Scientist: How does the starting minibinder sit on its target, a putative pre-16S rRNA nuclease from Planctomycetia?

The target is: MSHEAESSNPVSDPIPDSGRVIGIDFGTARIGIAVSDPGQSIASPLEIRQVQNQNSDGNYFQQLVKTETAVGFVVGLPVHMSGDESKKSREAVAFGQWLHEITERPVAFHDERFSTAMAKEICSQLGLKGPKRKTHLDKIAAQVILASWLELEDRNQNLPKSLDSNQ

The starting design is: NEIIIDDNITMKDYPEKRIDDGNTIIELIFEIKDADEPPYKLIATVTEDPDGNIKIKIRREPIQ

The predicted pose of the binder on its target:
Amino acid sequence: MSHEAESSNPVSDPIPDSGRVIGIDFGTARIGIAVSDPGQSIASPLEIRQVQNQNSDGNYFQQLVKTETAVGFVVGLPVHMSGDESKKSREAVAFGQWLHEITERPVAFHDERFSTAMAKEICSQLGLKGPKRKTHLDKIAAQVILASWLELEDRNQNLPKSLDSNQ
Amino acid sequence: NEIIIDDNITMKDYPEKRIDDGNTIIELIFEIKDADEPPYKLIATVTEDPDGNIKIKIRREPIQ
């Protein structure tokens, strides 16, 4: 089965305010992964996963939840700067729905419009260049997504305002 | 003393950098301007330990 799980419902359960949260920079070929501390204040890099297939990826994320004792996921939504929905945004939503189904953990979505630009500047300030920059950028983008979400006063929004254009 | 990163993002061009207990700590201040919300700052505190592991904490502040 593809990562587009058969589900008509977005995930809506709140992520607990303590315990490790996994941050996701979703891509169809590669997934950047970050993890929080149990106090949910700091984002650390975890890895870049090469997308394989639904069964292998499902087993990976189920095991990841166990290993990290994760209480939830935050998935970045790669909306356009104008706020328009895109195929990538819909794919990220489908991926988050699938994560919820296979792990039974709550999933939140967070607008990542600025995460790549911020990650690039962080790499520059750390002096990461050439191949080192490429290997760090996806993980740092996942860290930015997660750290930005951890800061929110109202974390329980299911979709960014930009994707709520149907209202 | 600001750097334009793109139409919506500027950064202060003098990031604060310090060493604390062998860790490198860098503070980056981004100003975000988006038509759909009031402008705000994102302040990223980036810590690199001696082994090269990177930790990031972000706080959001309104501008004004």
């Amino acid at each position: 089965m593809s990562h587009e799980a058969e589900s008509s419902n977005p995930v809506s359960d709140p992520i607990p305010d303590s315990g490790r949260v996994i941050g996701i920079d979703f891509g169809t070929a590669r997934i950047g992964i970050a993890v929080s501390d149990p106090g949910q204040s700091i984002a650390s890099p975890l890895e870049i996963r090469q997308v394989q297939n639904q069964n292998s990826d499902g087993n990976y994320f189920q095991q990841l939840v166990k290993t990290e004792t994760a209480v939830g996921f935050v998935v970045g939504l790669p909306v356009h700067m104008s706020g328009d929905e895109s195929k990538k945004s819909r794919e990220a939503v489908a991926f988050g729905q699938w994560l919820h189904e296979i792990t039974e953990r709550p999933v939140a979505f967070h607008d990542e419009r600025f995460s790549t630009a911020m990650a690039k500047e962080i790499c520059s300030q750390l002096g990461l260049k050439g191949p080192k920059r490429k290997t760090h950028l996806d993980k740092i983008a996942a860290q930015v997504i997660l750290a930005s979400w951890l800061e929110l006063e109202d974390r329980n929004q299911n979709l960014p305002k930009s994707l709520d254009s149907n209202q | 003393n600001e750097i334009i990163i793109d139409d919506n993002i500027t950064m202060k061009d003098y990031p604060e950098k310090r060493i604390d207990d062998g860790n490198t700590i860098i503070e980056l201040i981004f100003e975000i301007k988006d038509a759909d919300e009031p402008p705000y700052k994102l302040i990223a505190t980036v810590t690199e330990d001696p082994d090269g592991n990177i930790k990031i904490k972000i706080r959001r502040e309104p501008i004004q």

Colleague: Every structure and binding effect here is computed, not measured. The binder lays its strands across target helices, covering Phe114, Met118, Ile122 and Leu126 with hydrophobic side chains. Binder Ile56 makes a backbone-to-backbone hydrogen bond with Ala43 in a target strand, and binder Asp34 forms a salt bridge with target Arg113.

Scientist: What do I9R and R60N do? These strand residues touch target Phe114 and Glu151, respectively.

Colleague: Predicted binding is weaker, so the start remains the incumbent, the design to beat. Binder Arg9 forms a salt bridge with target Asp111 but approaches the target's positive Arg113, which loses its bridge to binder Asp34. Binder Asn60 keeps only a backbone hydrogen bond. Repulsion and lost packing may both contribute.

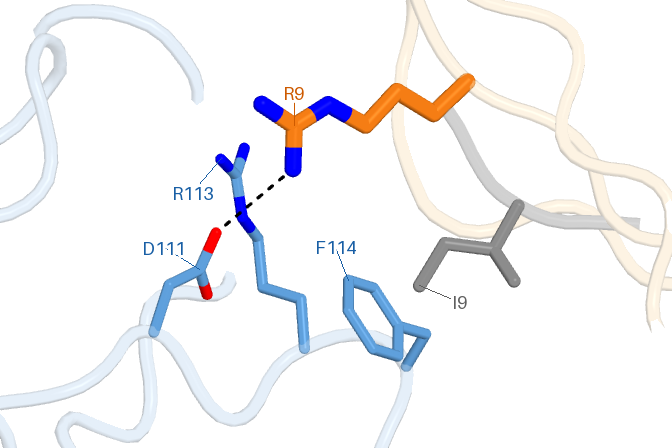
I9R near target Asp111, Arg113 and Phe114, with the old side chain gray, the new one orange and target residues blue. Dashes in these pictures mark polar contacts in a single prediction; the text counts only contacts that most of the models share.

Scientist: And I9M with L28F? Binder Ile9 rests on target Phe114, and Leu28, in a binder strand, on target Glu121 and Gln125.

Colleague: Predicted binding is essentially unchanged, and neither swap is kept. The methionine adds target Ala117 and Met118, while the phenylalanine meets target Ile122 and Gln125. Binder Val46 loses target Leu126, perhaps offsetting the gains.

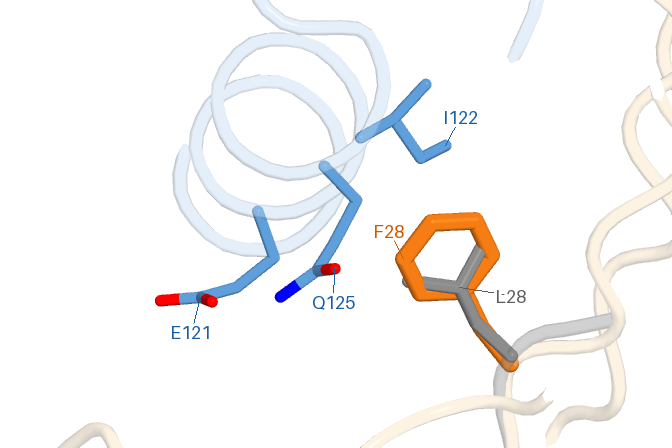
L28F beside target Glu121, Ile122 and Gln125.

Scientist: Suppose that leucine takes L28E instead, along with K57I, at a strand lysine that grazes target Ser41 and Ala147.

Colleague: This mutant underperforms in silico. The glutamate loses target Gln125 and stays against target Glu121, while the isoleucine reaches target Ile42. Placing two acids together is a plausible cost, though the binder's Asp34 salt bridge also disappears.

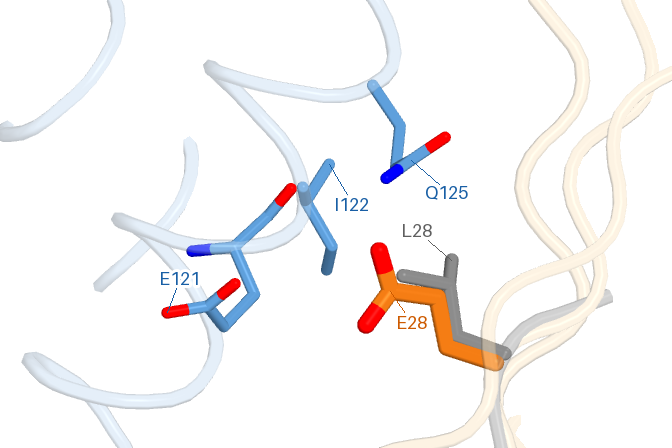
L28E beside target Glu121, Ile122 and Gln125.

Scientist: What about N53I and K55Y in the binder's last strand? The asparagine has no lasting contact, and the lysine lies on target Ile42.

Colleague: The pair is predicted to boost binding, and this mutant becomes the incumbent. Binder Ile53 meets target Pro45, and binder Tyr55 spans target Ile42 and Ser44. Covering more of the target strand probably helps, though neither swap can take the credit alone.

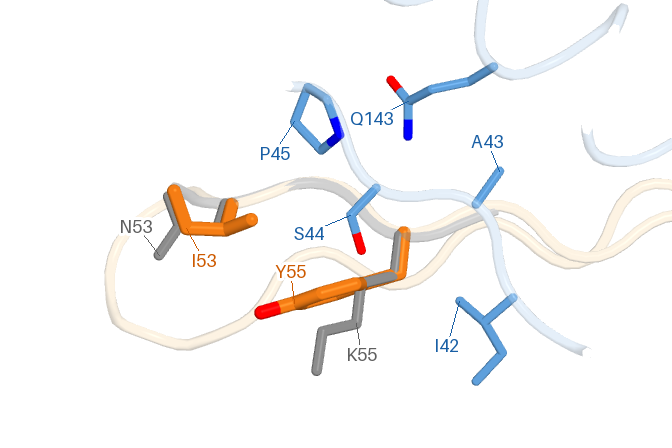
N53I and K55Y along target Ile42, Ser44 and Pro45.

Scientist: In a binder loop, Asp36 hydrogen-bonds to target His80, and its neighbour has no regular partner. How do D36E and E37R fare?

Colleague: They match the incumbent in silico and are left behind. The hydrogen bond goes, and the new arginine sits near target Arg113. The loop may be flexible enough to absorb both changes.

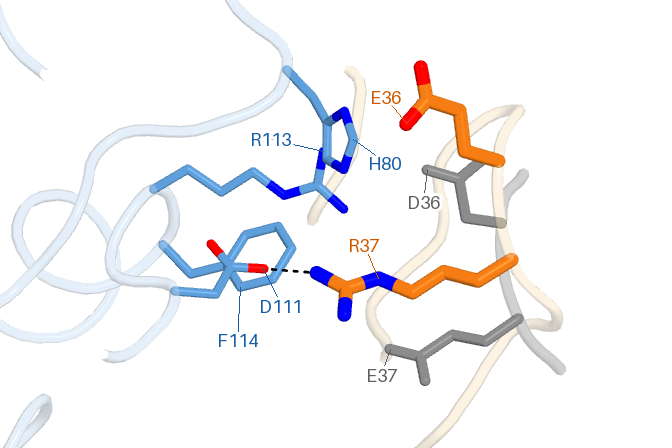
D36E and E37R near target His80 and Arg113.

Scientist: Take I32Y and Y55E. Binder Ile32 reaches from a strand to target Phe114, while binder Tyr55 covers target Ile42 and Ser44.

Colleague: Predicted binding is reduced. Binder Tyr32 adds target Met81 and Arg113, hydrogen-bonding to the latter, but binder Glu55 retains only target Ile42. A carboxylate may suit that hydrophobic neighbour poorly, or the new ring may crowd its site.

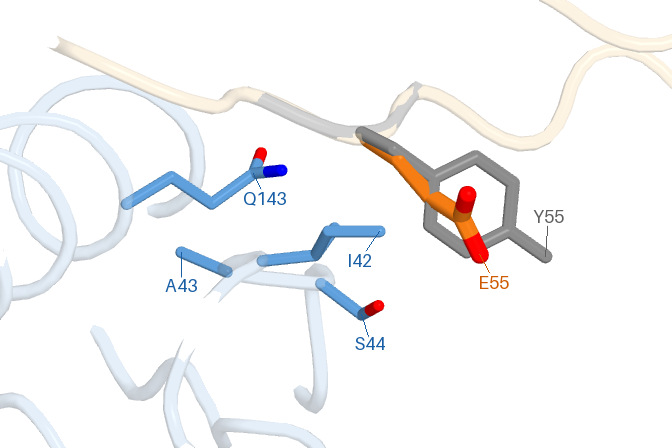
Y55E beside target Ile42 and Ser44.

Scientist: What of D34V and I58V? The loop aspartate pairs with target Arg113, and the strand isoleucine touches target Val144, Ala147 and Ser148.

Colleague: Predicted binding holds about level, so the incumbent stays. Binder Val34 trades the salt bridge for packing against target Phe114, and the shorter binder Val58 loses target Val144. Neither lost contact seems essential in this combination.

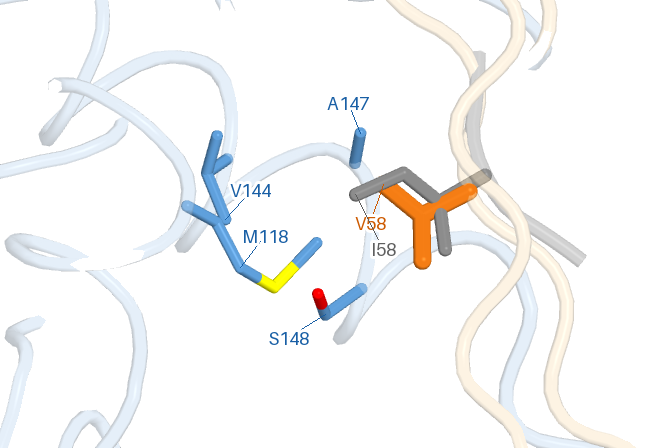
I58V facing target Val144, Ala147 and Ser148.

Scientist: And D34T at that salt bridge, with I26V at a strand position touching target Gln125 and Leu126?

Colleague: There is no clear change in predicted binding, and neither is adopted. The valine only brushes those partners, while the threonine settles against target Phe114, which may compensate.

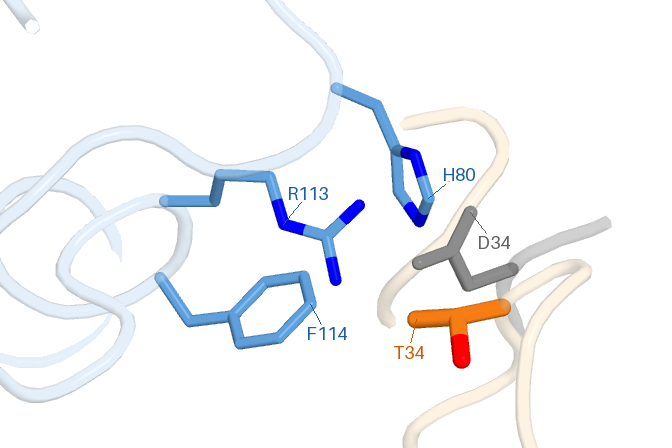
D34T near target His80, Arg113 and Phe114.

Scientist: How about I53Y and I54M? Binder Ile53 sits on target Pro45, and its neighbour touches target Leu126, with a backbone hydrogen bond to target Gln143.

Colleague: Predicted binding is far weaker. The tyrosine finds no stable contact, whereas the methionine keeps both interactions and adds target Ile140. Losing the fit against the proline is a likely cost, though methionine's flexibility could matter too.

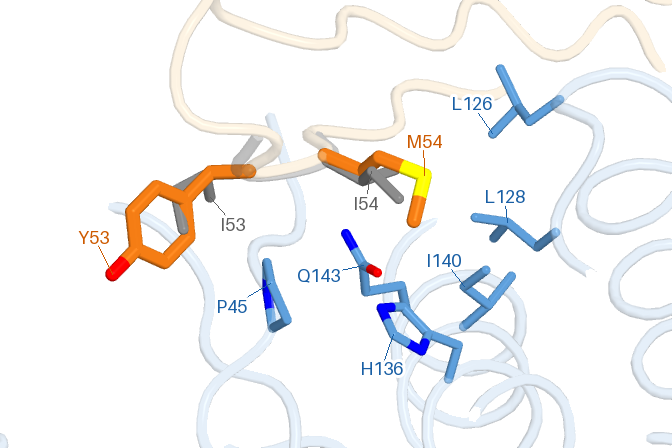
I53Y and I54M with target Pro45, Leu126, Ile140 and Gln143.

Scientist: Consider I9Y and F30I. Binder Ile9 contacts target Phe114, and Phe30, in a binder strand, covers target Met118 and Glu121.

Colleague: These swaps are predicted to diminish binding greatly. The tyrosine engages target Arg113 and Phe114, and the isoleucine lies on target Phe114 and Met118. The pose shifts, and binder Pro15, Leu42 and Val46 lose contacts. Adding bulk at one site while removing it at another may unsettle the sheet's fit.

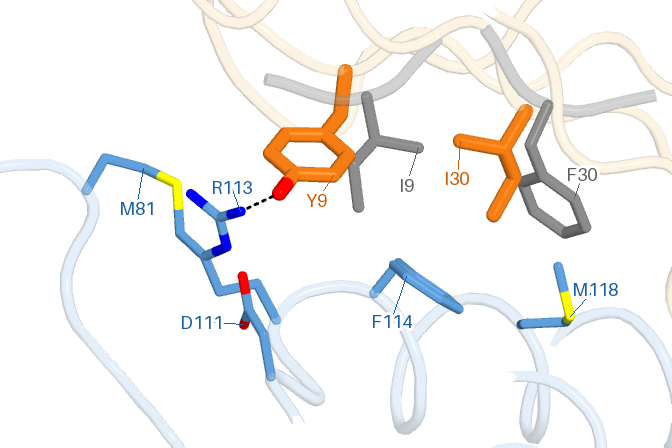
I9Y and F30I around target Arg113, Phe114 and Met118.

Scientist: What happens with I5T and D6S in the first strand? The isoleucine touches target Glu121, and the aspartate skims target Ala117.

Colleague: Predicted binding is much the same, and the incumbent stands. Neither new residue holds a contact, suggesting that this edge contributes little.

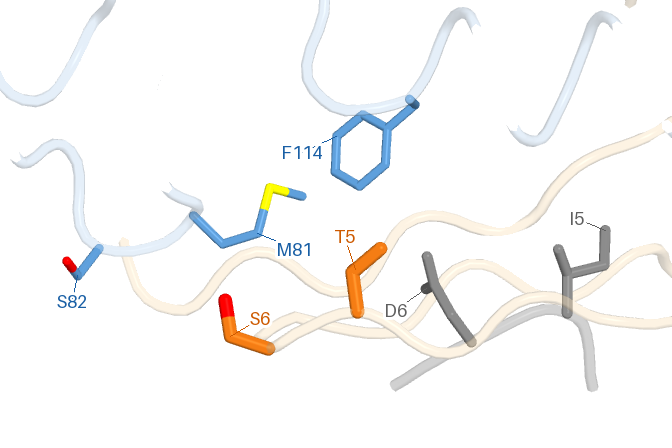
I5T and D6S with target Met81, Ser82 and Phe114.

Scientist: And N8Y with Y55Q? The incumbent's loop Asn8 leans on target Phe114, and its Tyr55 on target Ile42 and Ser44.

Colleague: It is roughly a tie in silico, so neither carries forward. Binder Tyr8 meets target Met81. The glutamine keeps target Ile42 and hydrogen-bonds to target Ser44, possibly standing in for the ring.

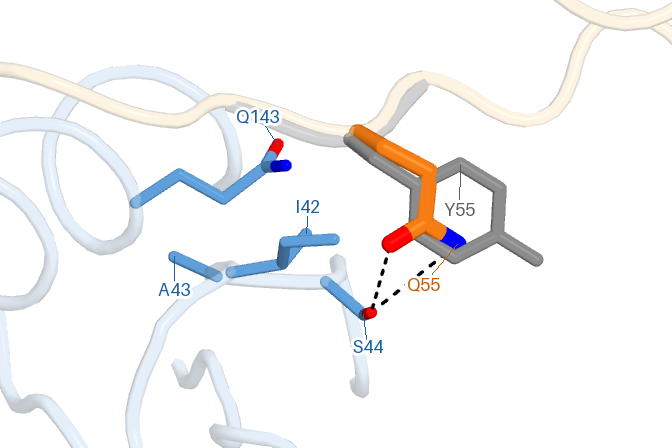
Y55Q beside target Ile42 and Ser44.

Scientist: What about N8G at that same Phe114-facing binder position, plus I4P at a strand residue with no persistent target contact?

Colleague: This mutant outperforms the incumbent in silico and replaces it. The proline has no steady contact and the glycine hardly reaches target Phe114, but binder Ile5 gains target Ala117 and binder Ile9 gains target Met118. Proline restricts the backbone and glycine permits unusual turns, so together they may position their neighbours better.

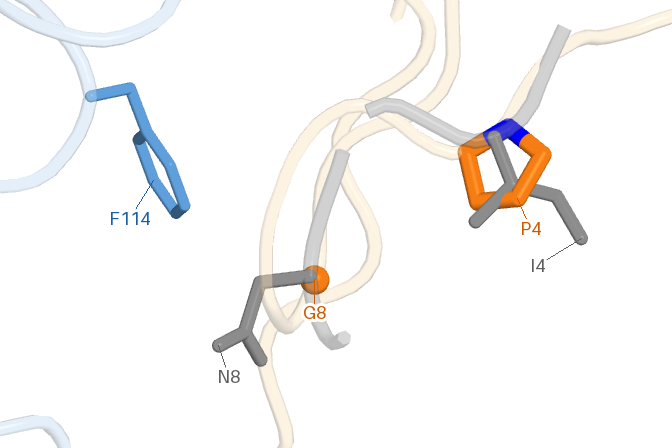
I4P and N8G with target Phe114.

Scientist: From there, how do I9L and D34T do? The isoleucine now touches target Phe114 and Met118, and the aspartate still pairs with target Arg113.

Colleague: Predicted binding scarcely moves, and both are dropped. Each new side chain touches only target Phe114. Leucine apparently preserves enough hydrophobic cover, and the salt bridge again looks replaceable.

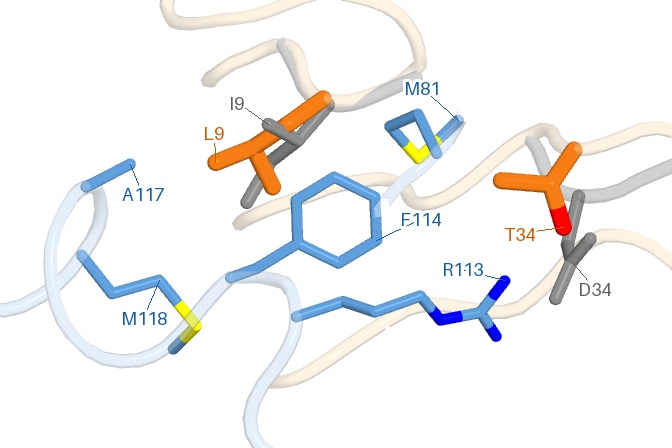
I9L and D34T near target Arg113, Phe114 and Met118.

Scientist: And P15A with Y55K? The loop proline lies against target Gln125, and the tyrosine against target Ile42 and Ser44.

Colleague: The result is weaker predicted binding. The alanine keeps its partner, but the lysine loses target Ser44. Binder Ile5 also changes partners, and binder Ile9 leaves target Met118. A looser loop or poorer strand packing could be responsible.

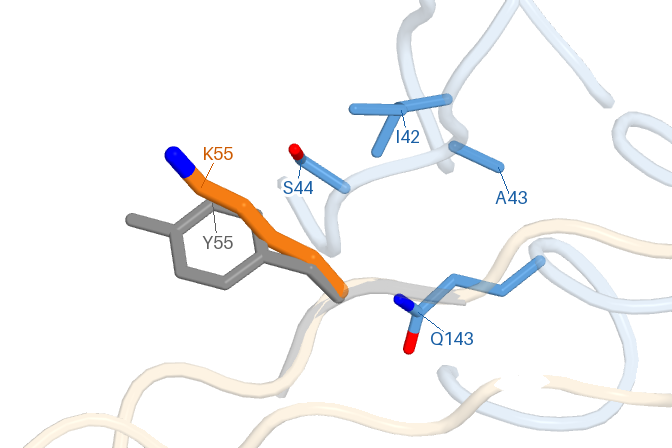
Y55K beside target Ile42 and Ser44.

Scientist: What do I32T and I56N give? Binder Ile32 touches target Phe114, while binder Ile56 pairs with target Ala43 and rests against target Gln143.

Colleague: Predicted binding is sharply reduced. Those contacts survive, and the asparagine even adds a hydrogen bond to target Gln143, but binder Ile53 loses target Pro45 and binder Ile5 loses target Glu121. Burying polar groups probably costs more than the bond repays, and asparagine is a poorer strand former.

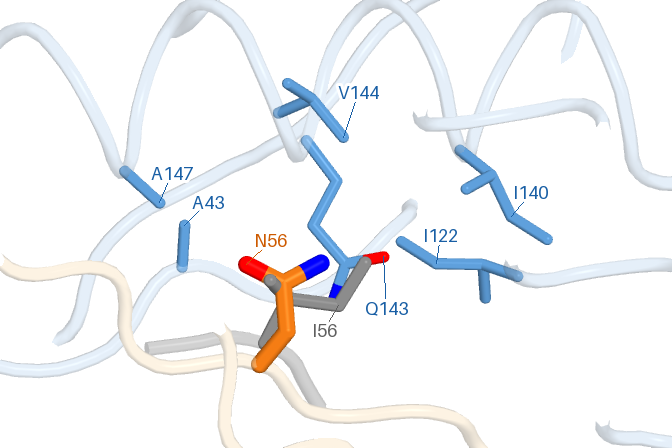
I56N among target Ala43, Ile122, Gln143 and Val144.

Scientist: How about Y55R and R60N? The tyrosine covers target Ile42 and Ser44, and binder Arg60 now only grazes target Glu151.

Colleague: Predicted binding is about unchanged, leaving the incumbent in place. Binder Asn60 remains marginal, and binder Arg55 touches only target Ile42. Contact with target Ser44 therefore seems optional, and the contacts don't explain why this mutant fares better than the lysine one.

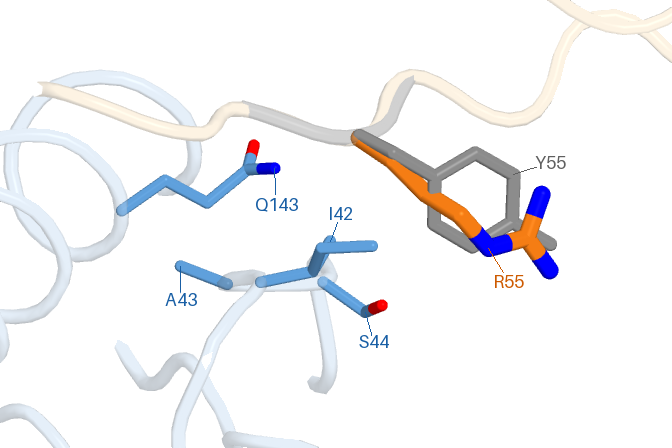
Y55R beside target Ile42 and Ser44.

Scientist: Which design comes out best overall?

Colleague: The one carrying I4P, N8G, N53I and K55Y, which has a confidently modelled interface and stronger predicted binding than the start: NEIPIDDGITMKDYPEKRIDDGNTIIELIFEIKDADEPPYKLIATVTEDPDGIIYIKIRREPIQ

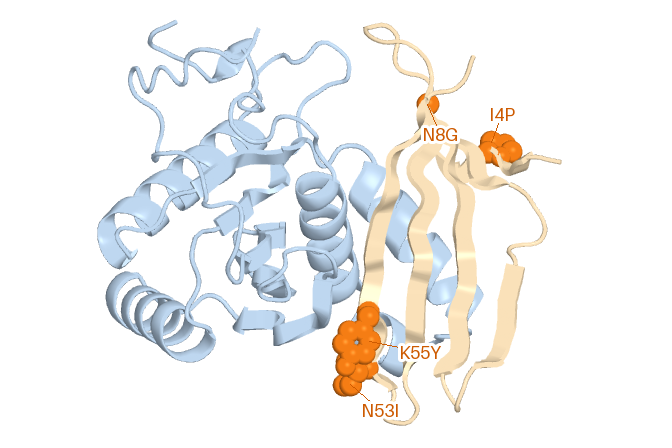
The final complex, with the target pale blue, the binder pale orange and side chains that differ from the start as orange spheres.

Scientist: So what does this target want from a binder?

Colleague: The predictions favor a hydrophobic sheet over target Phe114, Met118, Ile122 and Leu126, supplied by binder Ile9, Leu28, Phe30, Ile32, Leu42, Val46 and Ile54. They also favor a strand paired at target Ala43, with isoleucines at binder positions 53 and 56, and the combination of binder Pro4 and Gly8. On the binder, position 9 accepts isoleucine, leucine or methionine, position 28 leucine or phenylalanine, and position 55 tyrosine, glutamine or arginine, while position 34 can do without its salt bridge.

Because the swaps come in pairs, individual blame is uncertain. Still, the predictions argue against arginine or tyrosine at binder position 9, acids at 28 or 55, lysine at 55 alongside alanine at 15, a smaller residue at 30, tyrosine at 53, and polar replacements at 32 or 56. They generally favor preserving hydrophobic fit over adding a hydrogen bond or salt bridge.